The target was an anti-sigma factor antagonist from Algoriphagus.

Target sequence: MLSLEIIKEHPHHILTLNGEIDASNSVELDDSIRKMIDDGAQSILVDGTNLHYISSAGLGVFMSYLEDFQAEGIRFIIYGLGPSVLEVFKILGLDQLISIMPDKETVIKEI

Starting nanobody, numbered sequentially like the target: QVQLQESGGGLVQAGGSLRLSCAASGSISDDAVFGWYRQAPGKEREQVAGIIGSDFTVYADSVKGRFTISRDNDTVYLQMNSLKPEDTAVYYCAAVVGDVSESETRDLYWGQGTQVTVSS

Structure prediction before any mutation:
């Protein structure tokens, strides 16, 4: 079960992930990111505090936008990942490609 | 519960190739995450390559174009081409595998390591 919420805190758009992302719902993640870009987000912050699982399909969605984020100057940061999901990112080496931070307070200080 | 066994290390001349294997015990789900790490003497351990599923892969910049990670069932491979002396290290396999007794928990497992030495 997946629930997504976009919260606009200009100039940031925050995408909150609740539940589990897999191939059956990764299109919803893709649609949400596309919408934030189309709405002119200058930074996209992903709140992963309640993300309990992510499959290769979900990871692929994030990876598919990295060139677009760089080209449009969009800051892309994921924060709040629990230990299990964080280890997936670390073992894959995605933390070398994506800014991953422990919490929202850290993100706000760095932006 | 999961054991990882690396093999394929050895001594090779610069420009040569080696293929590392990591065999995981038991049946491992398709969503398991595997990675290769390395550690040279006096340096911090660093990520080399990662894979989830059969073809979603990530590589460190230092090995892109030279190394290829792949998975066949419960065995993960690292094909290392165009080896350089700076690739000399102990290479470790790692896996993040879900524990079916705790539906939202994944456990991290490491192999014992295999030595790769690249001579000039």
């Amino acid at each position: 079960m997946l629930s997504l919420e976009i919260i606009k805190e200009h100039p940031h758009h925050i995408l909150t992930l609740n539940g589990e992302i897999d191939a059956s719902n990764s299109v919803e993640l893709d649609d949400s990111i596309r919408k934030m870009i189309d709405d002119g987000a200058q930074s996209i912050l992903v709140d992963g505090t309640n993300l309990h699982y992510i499959s290769s399909a979900g990871l692929g969605v994030f990876m598919s936008y990295l060139e677009d984020f760089q080209a449009e100057g969009i800051r892309f940061i994921i924060y709040g990942l629990g230990p299990s999901v964080l280890e997936v990112f670390k073992i894959l080496g995605l933390d070398q490609l994506i800014s991953i931070m422990p919490d929202k307070e850290t993100v706000i200080k760095e932006i | 519960q999961v054991q990882l066994q690396e093999s394929g290390g050895g001594l090779v001349q610069a420009g040569g190739s080696l293929r590392l294997s990591c065999a995981a015990s038991g049946s491992i789900s398709d969503d398991a995450v595997f990675g290769w790490y390395r550690q040279a003497p006096g340096k911090e351990r660093e990520q080399v390559a990662g894979i989830i599923g059969s073809d979603f892969t990530v590589y460190a910049d230092s090995v892109k174009g030279r190394f290829t990670i792949s998975r066949d069932n419960d065995t993960v491979y690292l094909q290392m081409n165009s080896l350089k002396p700076e690739d000399t290290a102990v290479y470790y396999c790692a896996a993040v595998v879900g524990d079916v007794s705790e539906s939202e928990t994944r456990d991290l497992y490491w192999g014992q390591g295999t030595q790769v030495t690249v001579s000039s």

Every structure and every effect on binding described here came from computation, not from experiment.

## Step 1: V96A

The mutation V96A shortened a CDR3 valine that packed against E87 and I91 in a target helix. According to the structural model, it greatly increased binding, and the variant became the current lead.

The alanine only grazed target V88 and I91. Elsewhere, binder D31 traded its packing on target Y53 for S55 and gained a hydrogen bond to the S56 backbone. Binder Q47 gained one to the target I91 backbone, while F56 lost its packing on target S56. The smaller side chain probably let the helix settle more favorably against the nanobody.

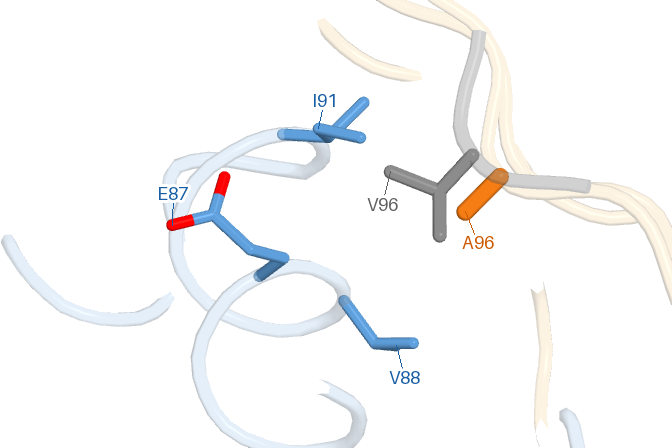
V96A is shown near target E87, V88 and I91, with the old side chain in gray, the new one in orange and target residues in blue. Each close-up shows one of several predicted models, with close polar atoms joined by dashes; the discussion ignores those that don't recur across predictions.

## Step 2: G35S and T105V

G35S added a side chain in CDR1 where glycine lightly touched target I91. T105V replaced a CDR3 threonine that brushed target Y53 and S84. Engineered into the current lead, the pair was predicted to loosen binding sharply.

S35 packed on target I91 and hydrogen-bonded to its backbone, while V105 only grazed S84. However, binder Y37 lost its packing on I91, and D31 lost contacts with target S55 and the S56 backbone. The serine may have nudged the target out of place, although the mutations were not tested separately.

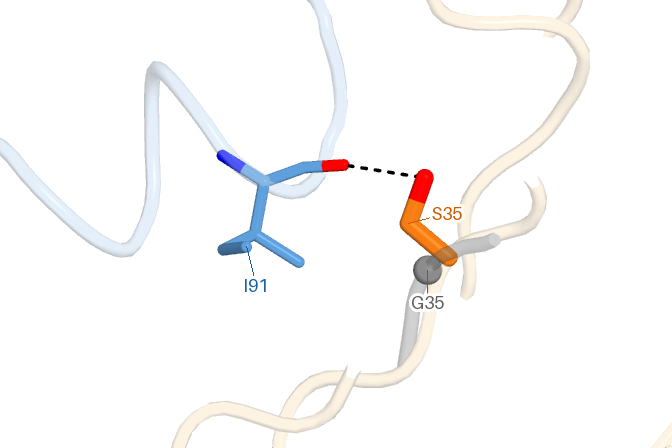
G35S is shown beside target I91.

## Step 3: G35P

G35P placed proline at the same glycine next to target I91. In terms of predicted binding, this was a large step backward from the current lead.

The model found no reliable way to dock the variant. Proline adds a ring and removes a backbone hydrogen-bond donor, so it may have crowded I91 or disturbed the nanobody's own strand.

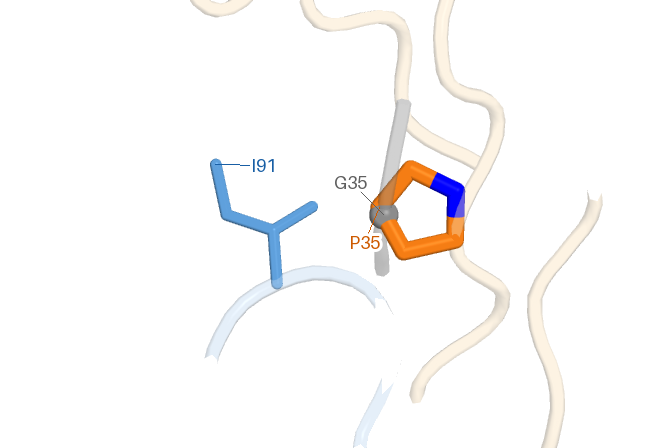
G35P is shown beside target I91.

## Step 4: I52V

I52V removed a methyl group from a CDR2 isoleucine that packed on target S56 and L92. Given this mutation, the model expected essentially unaltered binding, and the current lead was kept.

Valine retained those contacts and also met target L59, which binder F56 no longer packed against. Both side chains are nonpolar and branched at the beta carbon, which probably made them interchangeable here.

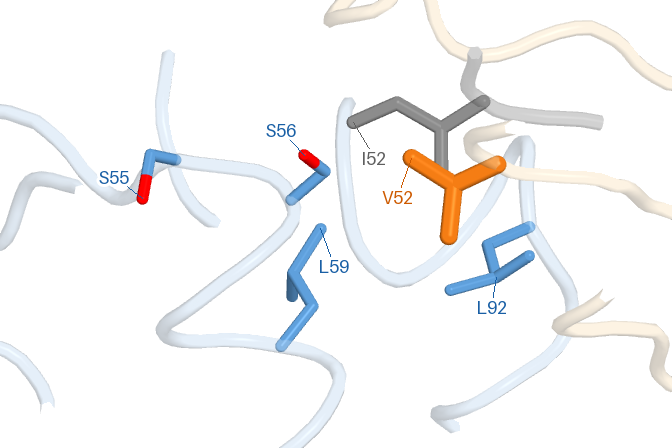
I52V is shown with target S55, S56, L59 and L92.

## Step 5: G50N

G50N introduced a polar side chain at a CDR2 glycine in slight contact with target I91 and L92. The change was predicted to hurt binding severely.

No trustworthy complex emerged. The glycine probably left room for these hydrophobic target residues, whereas asparagine would have added both bulk and an amide in need of hydrogen-bond partners.

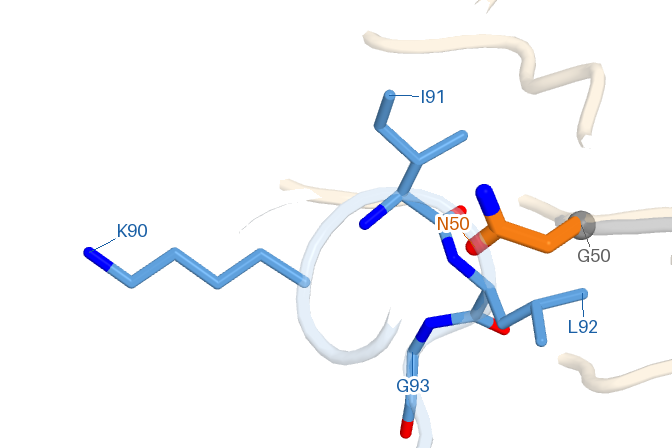
G50N is overlaid on the earlier design's pose, with target K90, I91, L92 and G93.

## Step 6: I52V and T105S

I52V again shortened the isoleucine resting on target S56 and L92, this time alongside T105S at the threonine bordering target Y53 and S84. According to the structural model, the pair left binding largely unaffected, and neither mutation was carried forward.

V52 kept the isoleucine's partners, S105 grazed only Y53, and binder F56 again lost its packing on target L59. Since I52V alone was neutral, the threonine's methyl group appeared dispensable too.

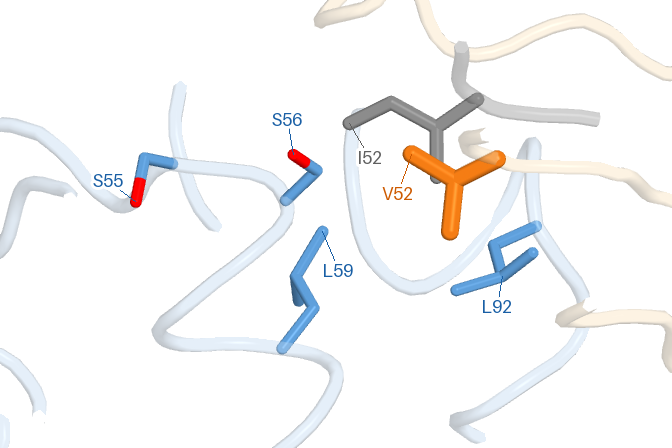
I52V is shown among target S55, S56, L59 and L92.

## Step 7: V33A and G50N

V33A trimmed a CDR1 valine that packed on target V88, I91 and L92, while G50N replaced the glycine beside I91 and L92. Engineered into the current lead, these mutations greatly loosened the predicted binding.

The variant could not be placed on the target with confidence. Alanine would offer less surface to that hydrophobic patch, but G50N had produced the same result alone, so the effect of V33A remained unknown.

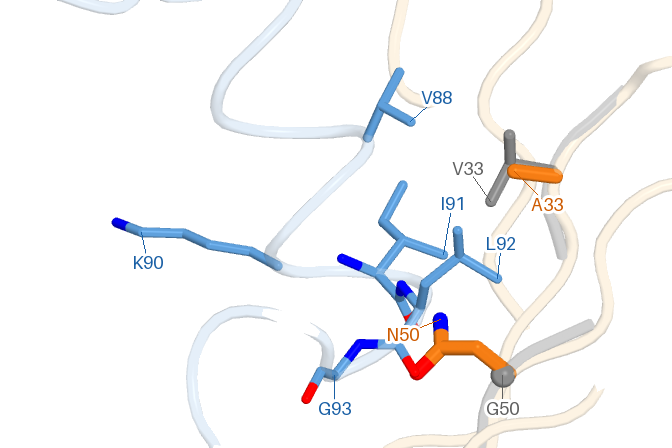
V33A and G50N are overlaid on the earlier design's pose, with target V88, K90, I91, L92 and G93.

## Step 8: E104G

E104G removed a CDR3 glutamate that lay against target E20, another acidic residue. In terms of predicted binding, it was neither a clear gain nor a clear loss, and the current lead stood.

Glycine made only glancing contact with target E20, H52 and Y53. Relief from charge repulsion may have offset the lost packing, or the glutamate may simply have contributed little.

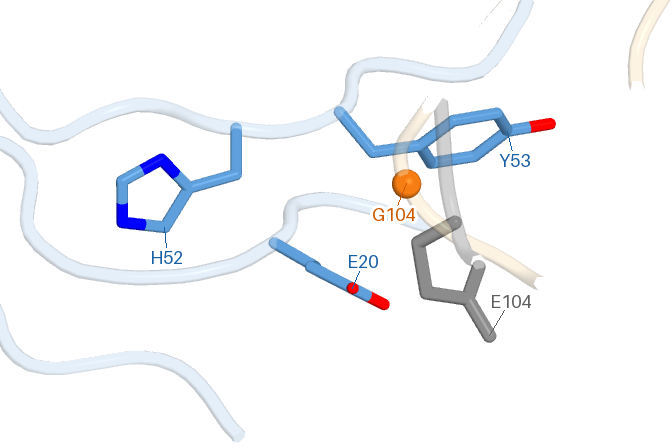
E104G is shown with target E20, H52 and Y53.

## Step 9: I52T

I52T put a polar residue in place of the isoleucine packed on target S56 and L92. Given this mutation, the model expected diminished binding.

Threonine kept both partners, and the backbone of binder G53 gained a hydrogen bond to target S56. Yet binder V33 and Q47 lost contacts with target I91, and F56 lost its packing on target L59. Because the similarly shaped valine was tolerated, the likely cause was a hydroxyl group in a mostly nonpolar site.

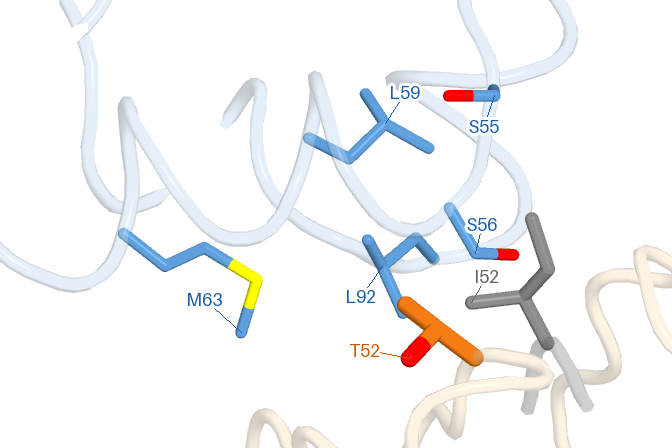
I52T is shown with target S55, S56, L59, M63 and L92.

## Step 10: R106K

R106K exchanged one basic residue for another in CDR3. The arginine packed on target Y53 and V88 and hydrogen-bonded to Y53 and the I54 backbone. The change hurt predicted binding badly.

Lysine retained only the packing on V88. Binder D31 also lost contacts with target S55 and the S56 backbone, and Q47 lost its bond to the target I91 backbone. Positive charge alone was apparently insufficient: arginine's flat guanidinium group can lie against a ring and donate hydrogen bonds in several directions, which lysine's amine cannot match.

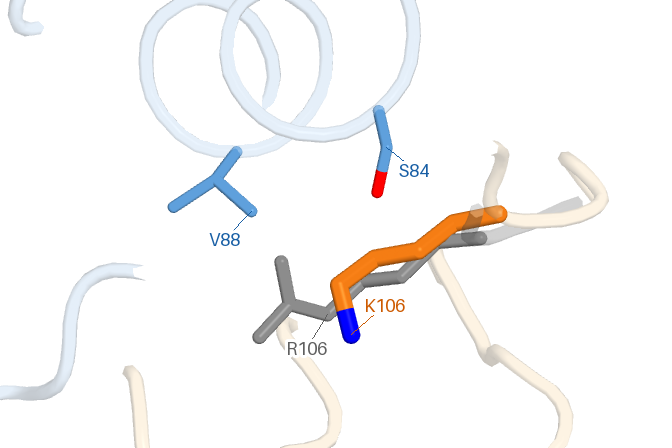
R106K is shown with target S84 and V88, the old binder overlaid on the new pose.

## Step 11: F56H

F56H replaced a CDR2 phenylalanine that lay on L59, G60 and M63 of a target helix. According to the structural model, binding was about the same, so the current lead remained.

Histidine packed on G60 and M63 but not L59. A smaller, more polar ring seemed to cover this surface adequately.

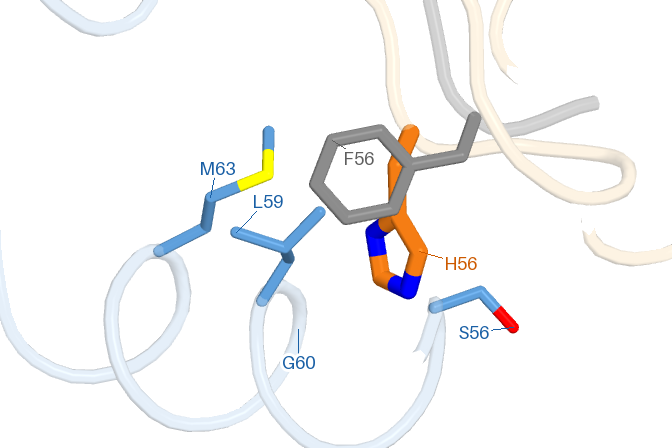
F56H is shown with target S56, L59, G60 and M63.

## Step 12: I52W and E104I

I52W enlarged the residue packed on target S56 and L92, and E104I made the glutamate beside target E20 nonpolar. Engineered into the current lead, the pair was predicted to loosen binding greatly.

Tryptophan spread across target I54, S55, S56, L59, V88 and L92. I104 packed on target H52, and its backbone hydrogen-bonded to target S84. Meanwhile, binder D31 lost contacts with target S55 and the S56 backbone, and Q47 lost its bond to the target I91 backbone. The bulky ring may have displaced established interactions, although E104I could also have contributed.

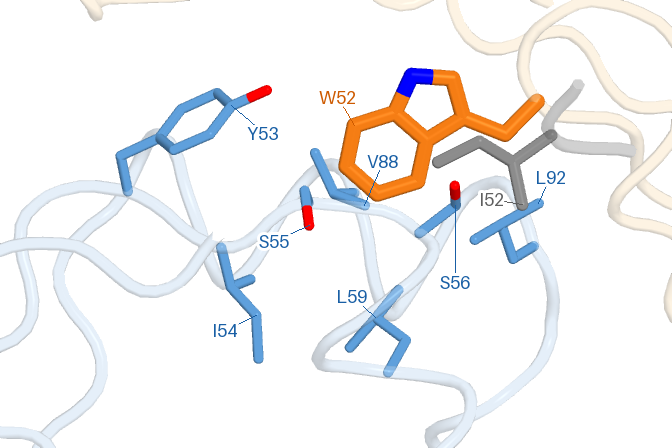
I52W is shown with target Y53, I54, S55, S56, L59, V88 and L92.

## Step 13: D31T

D31T replaced a CDR1 aspartate that packed on target S55 and hydrogen-bonded to Y53 and to both the side chain and backbone of S56. In terms of predicted binding, it was a major step backward.

Threonine merely brushed Y53. Binder R106 also lost its hold on that tyrosine, and V58 lost its packing on target L97. The carboxylate had probably organized this polar region, accepting hydrogen bonds that the shorter, neutral threonine could not reproduce.

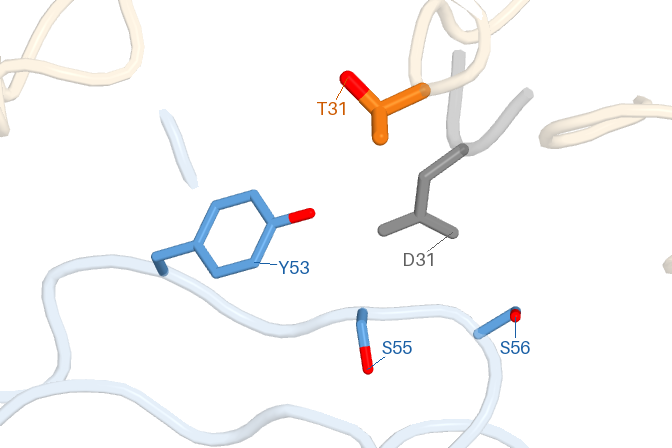
D31T is shown with target Y53, S55 and S56.

## Step 14: V33P and F34M

V33P altered the valine packed on target V88, I91 and L92, and F34M altered its CDR1 neighbor, which only grazed I91. Given these mutations, the model expected weaker binding.

Both new residues kept their predecessors' contacts, but binder D31 lost its packing on target S55 and its bonds to Y53 and the S56 backbone. Either proline's backbone constraint or the removal of the phenylalanine ring could have shifted CDR1 enough to misplace the aspartate.

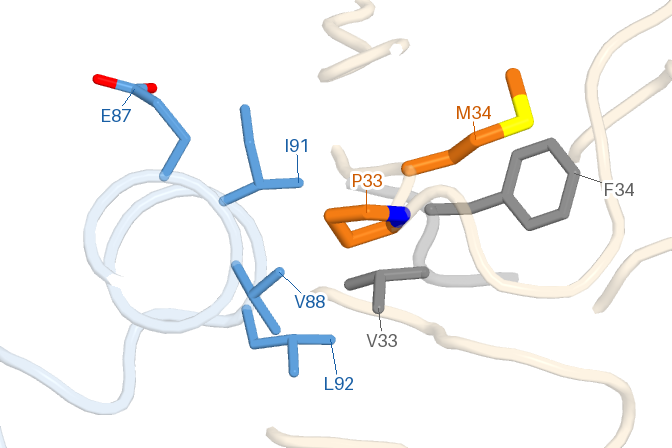
V33P and F34M are shown with target E87, V88, I91 and L92.

## Step 15: V58M and V100R

V58M lengthened a CDR2 valine that packed on target L92, G93, L94 and L97. V100R replaced a CDR3 valine with no consistent target contact. Together the changes helped predicted binding, and both were carried into a new current lead.

Methionine gave up G93 but reached target M63 while keeping the leucines. R100 made no lasting contact, and binder D31 lost its bond to the target S56 backbone. A longer, flexible nonpolar side chain plausibly filled the hydrophobic patch better, though an indirect effect of V100R could not be excluded.

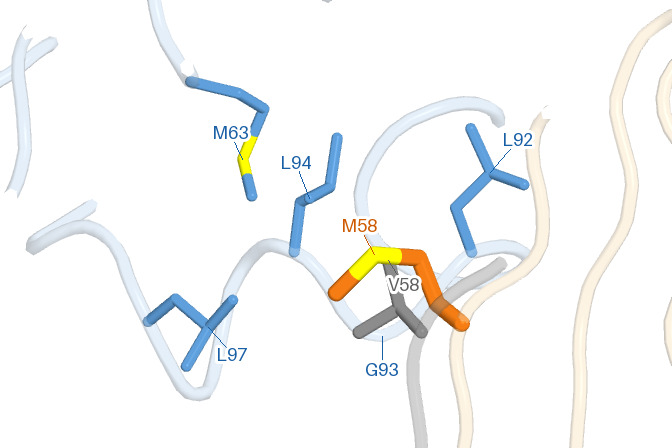
V58M is shown with target M63, L92, G93, L94 and L97.

## Step 16: F34I and I52L

F34I replaced the phenylalanine that grazed target I91. I52L moved the branch point of the isoleucine, which in the current lead packed on target S56, L59 and L92. According to the structural model, the pair decreased binding.

I34 still only brushed I91, and L52 kept S56 and L92 but lost L59. That loss alone was a weak explanation, since the previous lead had lacked the same contact. Leucine's shape or altered packing within the nanobody at position 34 could have been responsible.

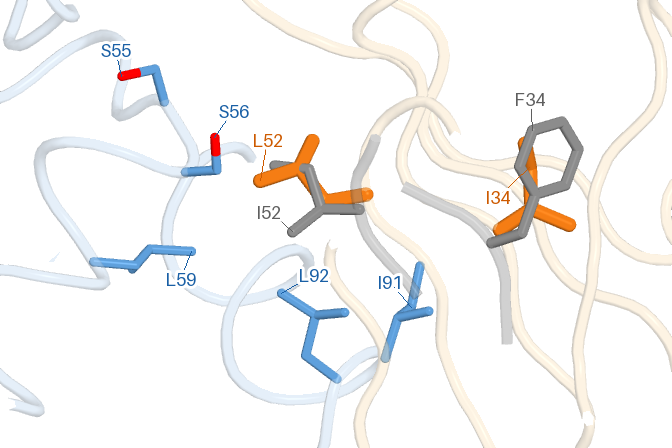
I52L and F34I are shown with target S55, S56, L59, I91 and L92.

## Step 17: G35A and G50I

G35A and G50I added nonpolar side chains to the glycines that lightly touched target I91 and, in the case of G50, L92. Engineered into the current lead, they were predicted to loosen binding drastically.

The model gave no dependable bound arrangement. Their individual effects were unresolved, but every variant that replaced either glycine had fared poorly, suggesting that the target needed the empty space.

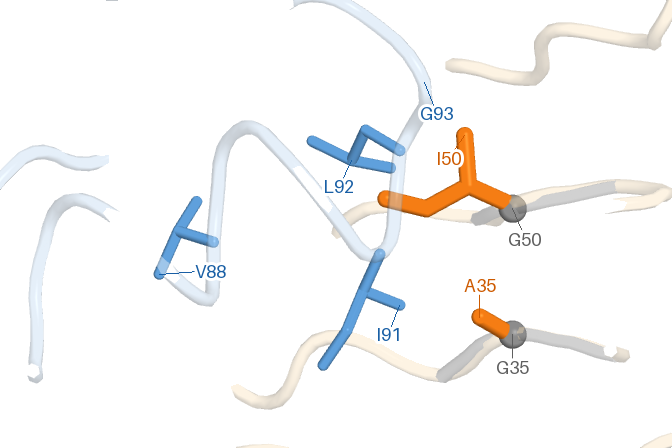
G50I and G35A are overlaid on the earlier design's pose, with target V88, I91, L92 and G93.

## What the target favors

The best design carried V96A, V58M and V100R. It had a confidently modelled interface and was predicted to bind far better than the starting nanobody.

Final sequence: QVQLQESGGGLVQAGGSLRLSCAASGSISDDAVFGWYRQAPGKEREQVAGIIGSDFTMYADSVKGRFTISRDNDTVYLQMNSLKPEDTAVYYCAAAVGDRSESETRDLYWGQGTQVTVSS

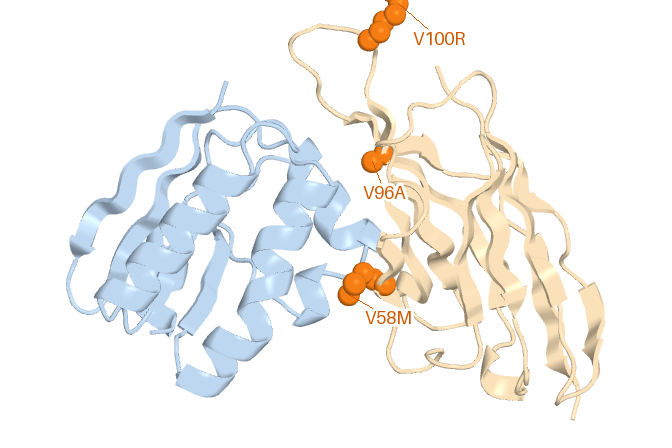
The final complex is shown with the target in pale blue, the binder in pale orange and side chains that differ from the start as orange spheres.

The predictions favored a binder that left room for the target helix bearing V88, I91 and L92. This meant glycine at binder positions 35 and 50, alanine rather than valine at 96, and nonpolar packing from V33. Framework residues Y37 and Q47 added hydrogen bonds to the target backbone from K90 to L92.

On the adjoining surface, the model preferred isoleucine or valine at binder position 52, against target S56, L59 and L92. Either phenylalanine or histidine served at binder position 56. Methionine at 58, introduced together with V100R, spanned target M63, L92, L94 and L97.

At the target loop around Y53, the predictions favored precise polar chemistry from binder D31 and R106, where even threonine and lysine, respectively, were poor substitutes. Binder positions 104 and 105 tolerated smaller residues.

The predictions argued against filling the glycine positions, placing a polar residue at binder position 52 and, less certainly, enlarging that residue or replacing binder F34. Extra contacts at a mutated position were no guarantee of better predicted binding when established interactions were lost elsewhere.